The surface this nanobody covers on AcpXL, an acyl carrier protein from Pseudomonadota, is mostly helical. It takes in the start of the chain, one face of the first helix and the end of a later helix, mixing hydrophobic side chains with acids and lysines.

The target sequence is: MTEEDIRAVFINELVKIAPDLDAQDIGEDERLQDDLGLDSMDILNLVAALHKAFGVSIPEPDYPKIATTRLAVSYLQEMQA

The starting binder is: QVQLQESGGGLVQPGGSLTLSCAASGYDDNINSSGWFRQAPGKENEGVAAIIVVTGSTTYADSVKGRFTISRDNAKDTVYLRMNSLKPEDTAIYYCASSYTVRFPLALYKYWGQGTQVTVSS

Here is the predicted structure of the unmutated complex.
Amino acid sequence: MTEEDIRAVFINELVKIAPDLDAQDIGEDERLQDDLGLDSMDILNLVAALHKAFGVSIPEPDYPKIATTRLAVSYLQEMQA
Amino acid sequence: QVQLQESGGGLVQPGGSLTLSCAASGYDDNINSSGWFRQAPGKENEGVAAIIVVTGSTTYADSVKGRFTISRDNAKDTVYLRMNSLKPEDTAIYYCASSYTVRFPLALYKYWGQGTQVTVSS
């Protein structure tokens, strides 16, 4: 998978969790909780959705490593290798 | 829930072409990929091609690269497999499948079609 594929699938899953977000307005360095307004339940649902979509399990100690789109894409790319 | 139905299989001579279709009905917002699998007599099921729903990016088994093309028509919820330069070893039942994951071919596939026979013989 290319980085662009990972990003597009990630953003698609994020928008399903938080449907008030516009996919084209999500900046790579915007923080999911602090900037985009996701709460802890949204993060849990996102982690579950990413496990479905990518086959990647994200344990709670790793949640800081997916705190932005840029970080999450890097995490997913590395964990699929 | 999604139901998948394949069509377009048949008998073709070596070097010939066929296009398979897979019509989807129903809805599952969690589907992230569609793909084609095949099973020849006495062999295990193998992945042939897959396409990522949101991006249209494709992946192929090495044995079919350059000969087969997967595509998707989002408006019709239909996935296609164009098969060119067919060989006797391509003879198999071809299955359409869809998955929650973008991984291929090591994914669990949630929905499967009933299969369509492709026979390549002189």

Numbering runs sequentially along each chain, with no antibody scheme applied. Every structure and binding effect here is computed, and none has been measured. Each trial makes one or two replacements in the template, meaning the best design so far.

Should the binder carry Val102 to Met, its affinity is predicted to fall sharply. This CDR3 valine nestles against the target's Met1, Val9 and Phe54 and forms a backbone-to-backbone hydrogen bond with Ala53. With methionine, no reliable bound arrangement emerges, suggesting that the site depends on valine's compact, branched shape.

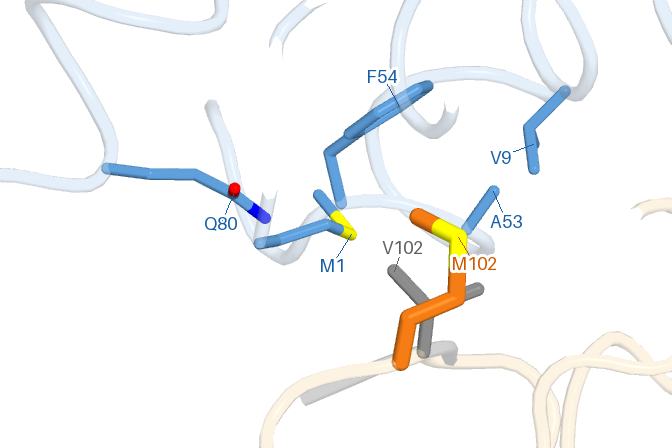
Val102 to Met near the target's Met1, Val9 and Phe54, with the old side chain gray, the new one orange and target residues blue. Each close-up shows one of several predicted models, with close polar atoms joined by dashes; the text follows the consensus of the predictions, so the two can differ.

For Asp29 to Pro with Thr101 to Ile, the model expects binding to drop steeply. In the template, Asp29 of CDR1 hydrogen-bonds through its backbone to the target's Lys16, and Thr101 of CDR3 bonds to the backbone of the target's Ala53. Proline constrains the loop and isoleucine lacks a hydroxyl, so either could be why the complex becomes uncertain.

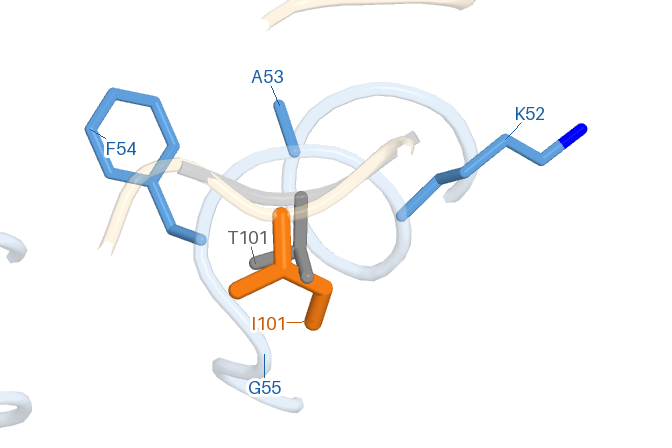
Thr101 to Ile beside the target's Lys52, Ala53 and Phe54.

Predicted affinity for Asn32 to Asp with Ile52 to Met is badly compromised. The binder's Asn32 hydrogen-bonds to the target's Glu13, while Ile52 in CDR2 rests on the target's Met1 and Asp5. The variant finds no convincing placement. Aspartate would trade a hydrogen-bond donor for a negative charge facing another acid, though the methionine may also contribute.

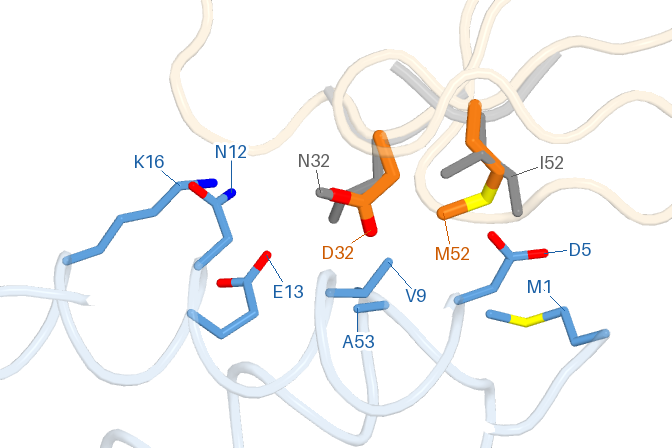
Asn32 to Asp and Ile52 to Met, laid onto the template's pose near the target's Met1, Asp5 and Glu13.

With Tyr100 to Asp and Thr101 to Ile, modelled affinity falls a long way. The binder loses the ring that lies against the target's Lys52 and the hydroxyl suited to bonding with Ala53. Aspartate could in principle pair with the lysine, but the model cannot place this variant with confidence.

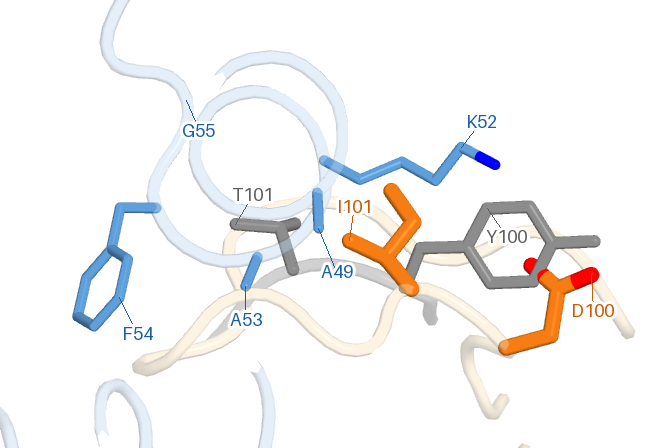
Tyr100 to Asp and Thr101 to Ile, laid onto the template's pose near the target's Lys52 and Ala53.

For Asp29 to Pro with Val102 to Ala, the model expects much weaker binding. Alanine offers far less surface to the target's Met1, Val9 and Phe54, and proline may distort the backbone that meets Lys16. No dependable complex remains to separate these effects.

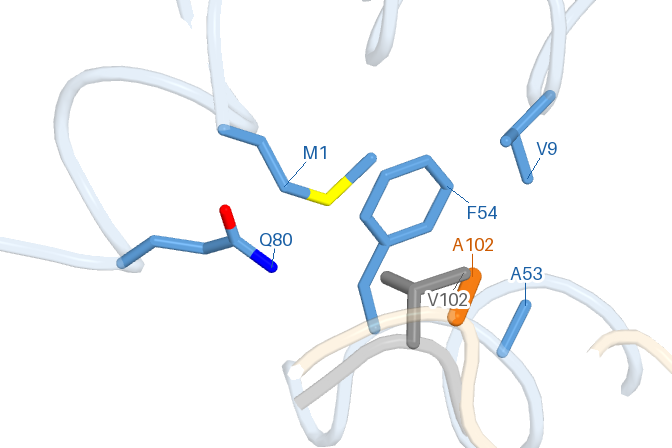
Val102 to Ala among the target's Met1, Val9 and Phe54.

Asp29 to Glu with Thr55 to His leaves predicted affinity severely compromised. The binder's Thr55, in CDR2, both hydrogen-bonds to the target's Asp5 and presses against it. A bulky ring may not reproduce that close fit, but glutamate also lengthens the CDR1 side chain, and the variant's position is too uncertain to show which matters.

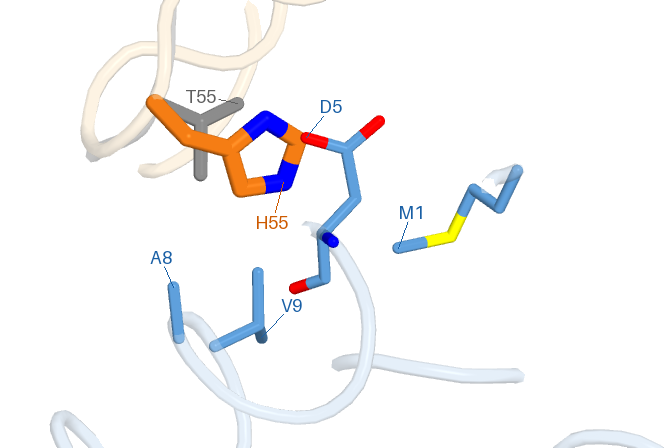
Thr55 to His, laid onto the template's pose near the target's Asp5 and Ala8.

Should the binder carry Asn30 to Asp and Arg103 to Lys, its affinity is predicted to rise. Asn30 only grazes the target's Lys16 and Lys52, whereas aspartate forms a salt bridge with Lys52. In CDR3, Arg103 lies against the target's Phe54, while lysine just brushes Phe54, Gly55 and Gln80. The new charge pair is a plausible source of the gain, although neither replacement is tested alone. Both enter the template.

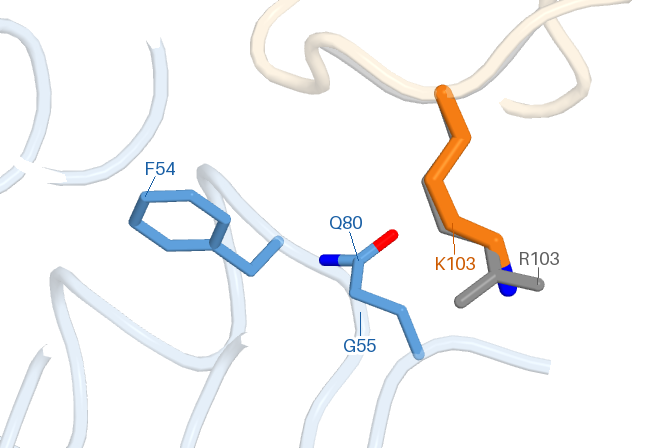
Arg103 to Lys beside the target's Phe54, Gly55 and Gln80.

For Asn32 to Gln with Val54 to Ser, the model expects a large loss of binding. Glutamine keeps the amide that bonds to the target's Glu13 but holds it farther out. Serine puts a small polar group where the CDR2 valine covers the target's Ala8, Val9 and Asn12. Either could account for the lack of a well-defined complex.

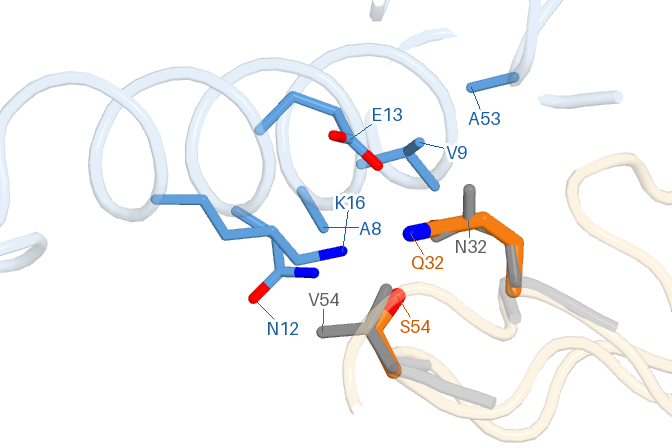
Asn32 to Gln and Val54 to Ser, laid onto the template's pose near the target's Ala8, Val9, Asn12 and Glu13.

Computed affinity for Asp29 to Ser with Asn32 to Ser is greatly reduced. The binder's Ser29 keeps the backbone hydrogen bond to the target's Lys16 but loses the packing that Asp29 makes against it in the current template. Ser32 merely skims the target's Glu13 and Ala53, apparently too short to make asparagine's hydrogen bond.

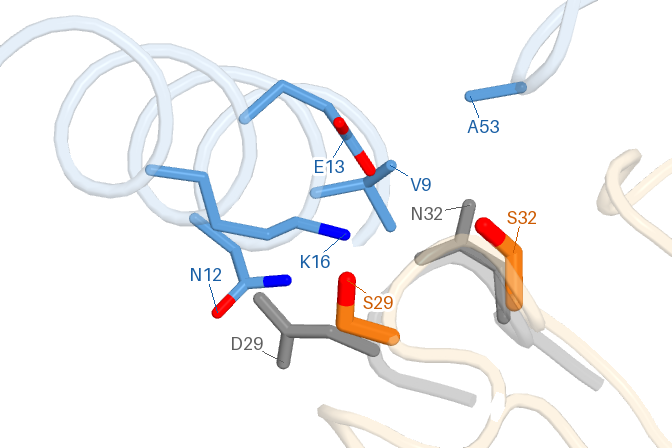
Asp29 to Ser and Asn32 to Ser near the target's Glu13, Lys16 and Ala53.

With Thr55 to Ile and Tyr100 to His, affinity is expected to plunge. Isoleucine keeps threonine's branching but has no hydroxyl for the target's Asp5, and histidine offers a smaller, more polar ring to the target's Lys52. Both are plausible costs, and the model settles on no clear way of binding.

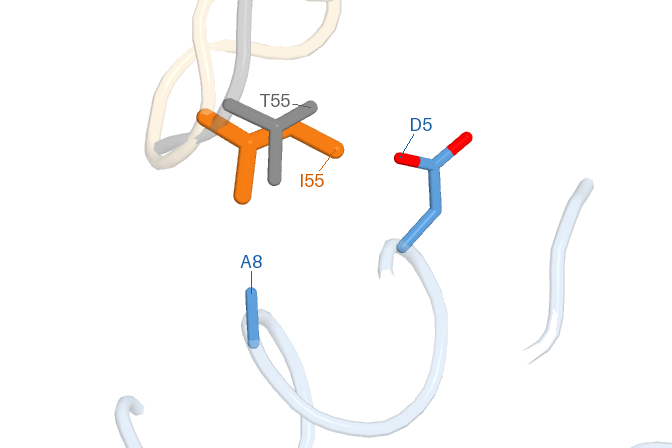
Thr55 to Ile beside the target's Asp5 and Ala8.

For Thr101 to Ser, the model expects binding to rise. Serine preserves the hydrogen bond to the backbone of the target's Ala53 while shedding a methyl group. A slimmer residue may sit more easily here, but the contacts themselves do not explain the gain. Ser101 joins the template.

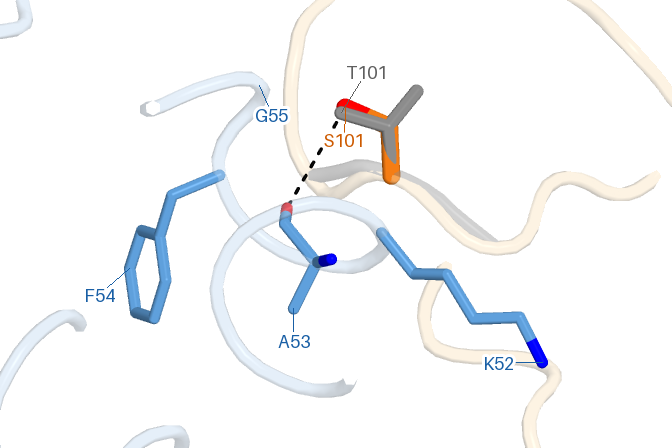
Thr101 to Ser beside the target's Lys52, Ala53 and Phe54.

Predicted affinity for Asp29 to Glu with Ser101 to Tyr is heavily compromised. The binder's Glu29 retains the backbone bond to the target's Lys16 but not the packing. Tyr101 gives up the hydrogen bond to the target's Ala53 and leans on Lys52, as the binder's Asp30 now does too. The added packing seems a poor exchange for what is lost.

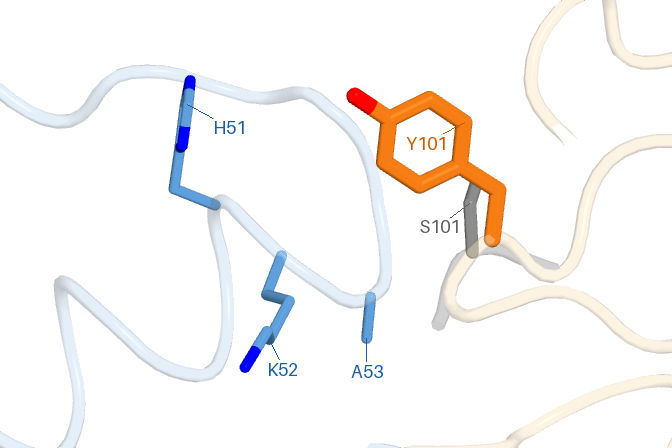
Ser101 to Tyr beside the target's His51, Lys52 and Ala53.

Should the binder carry Asn32 to Tyr and Tyr100 to Phe, its computed affinity drops steeply. Phenylalanine keeps a ring for the target's Lys52, whereas tyrosine puts a large aromatic group in place of the small amide facing the target's Glu13. That makes position 32 the likelier cause, though there is no trustworthy complex to confirm it.

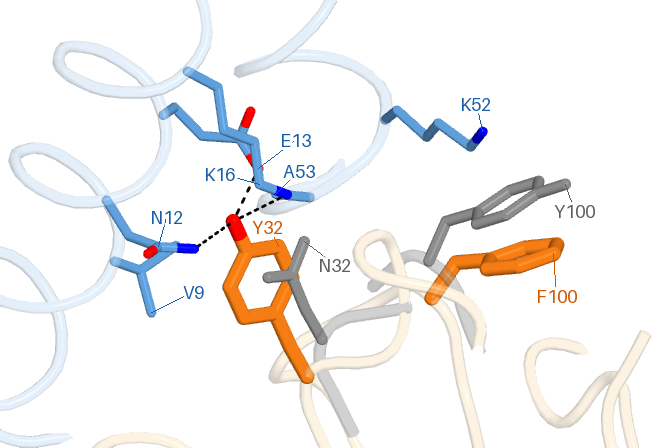
Asn32 to Tyr and Tyr100 to Phe near the target's Glu13, Lys16 and Lys52.

For Ser34 to Asp, the model expects binding to fall. Neither residue at this CDR1 position makes lasting contact with the target. Elsewhere, the binder's Lys103 gains a hydrogen bond to the backbone of the target's Phe54, while the binder's Asp29 and Val54 lose their packing on Lys16 and Val9, respectively. The effect is probably indirect, through a shift in the loops.

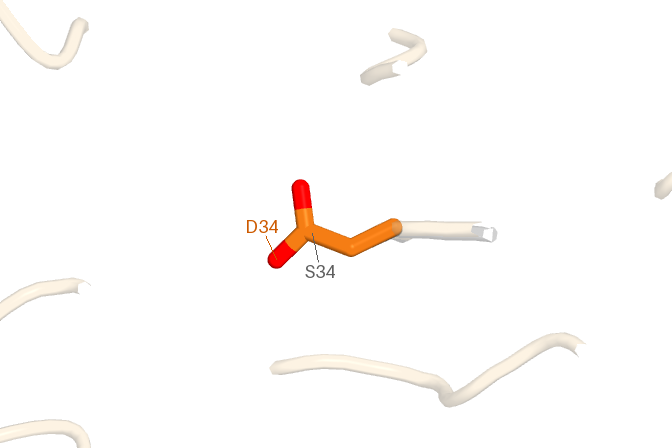
Ser34 to Asp, with no target residue close enough to be drawn.

Asn32 to Phe with Val102 to Pro leaves modelled affinity far lower. Phenylalanine cannot hydrogen-bond to the target's Glu13. Proline lacks a backbone NH and restricts the chain just where Val102 pairs with the target's Ala53. Either change might be enough to leave the bound arrangement unresolved, as it is here.

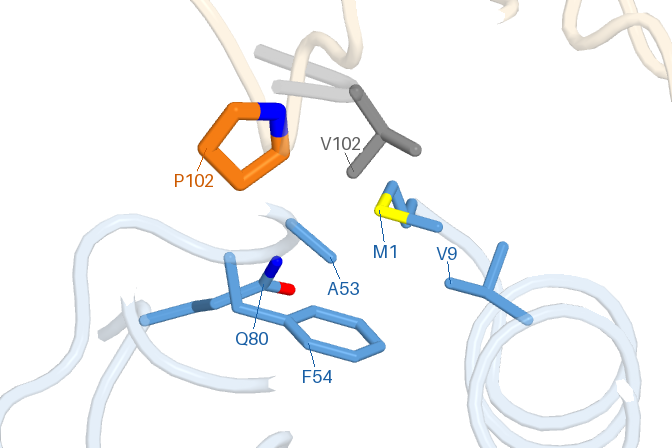
Val102 to Pro near the target's Met1, Val9, Ala53 and Phe54.

With Ile52 to Leu and Pro105 to Glu, affinity is predicted to rise. Leucine rests on the target's Met1 and Asp5 just as isoleucine does, and the binder's position 105 in CDR3 has no stable target contact before or after. The binder's Asp29 even loses its packing on the target's Lys16, so the contacts leave the gain unexplained. Both replacements pass into the template.

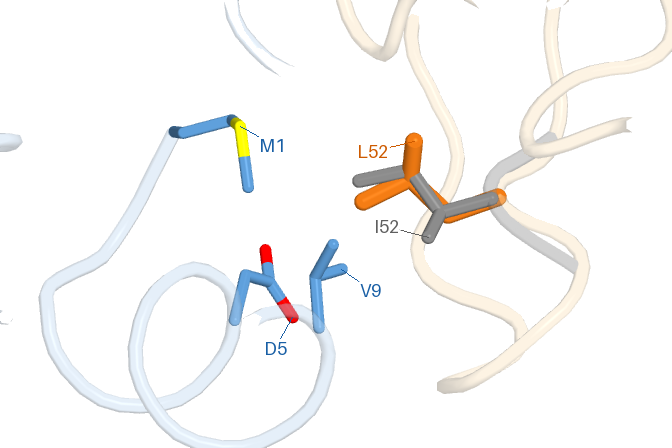
Ile52 to Leu beside the target's Met1, Asp5 and Val9.

For Val54 to Asp, the model expects binding to collapse. The binder's valine covers the target's Ala8, Val9 and Asn12, and with aspartate there the complex cannot be placed reliably. Burying a charge against this largely nonpolar patch, on a helix that also carries Asp5 and Glu13, is probably costly.

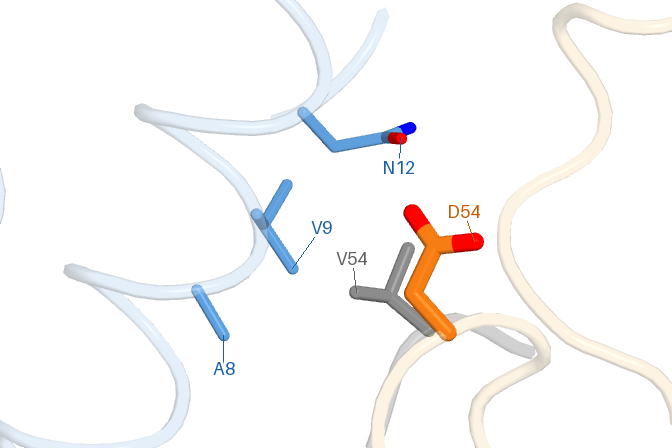
Val54 to Asp, laid onto the template's pose near the target's Ala8, Val9 and Asn12.

The best design overall carries Asn30 to Asp, Ile52 to Leu, Thr101 to Ser, Arg103 to Lys and Pro105 to Glu. It is predicted to bind far better than the starting nanobody, and its interface is modelled with confidence.

Its sequence is: QVQLQESGGGLVQPGGSLTLSCAASGYDDDINSSGWFRQAPGKENEGVAAILVVTGSTTYADSVKGRFTISRDNAKDTVYLRMNSLKPEDTAIYYCASSYSVKFELALYKYWGQGTQVTVSS

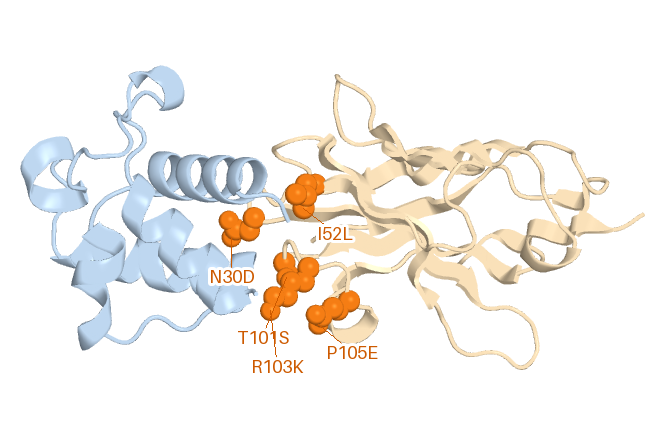
The whole final complex, with the target pale blue, the binder pale orange and side chains that differ from the start as orange spheres.

The predictions favor a binder with compact hydrophobic side chains at the heart of this surface. Its Val102 sits against the target's Met1, Val9, Ala53 and Phe54, its Val54 covers Ala8, Val9 and Asn12, and its Leu52 rests on Met1 and Asp5. The valines have the most direct support, since a single replacement at either brings a large predicted loss.

Around them, the predictions favor short polar groups. The binder's Thr55 and Ser57 hydrogen-bond to the target's Asp5, Asn32 to Glu13, and the backbone of Asp29 to Lys16. In the final model, the binder's Asp30 forms salt bridges with both Lys16 and Lys52 despite lying near Glu13, and Tyr100 lays its ring against Lys52. Serine is preferred to threonine at binder position 101, although its bond to Ala53 does not appear in the final model.

What the predictions disfavor is a longer side chain at binder position 102, or an acid at 54 or 34. Every variant that replaces the binder's Asp29, Asn32, Thr55 or Tyr100, or puts a larger residue at 101, also fares much worse. Those changes always come in pairs, so the individual costs remain uncertain, but the cautious choice is to avoid them.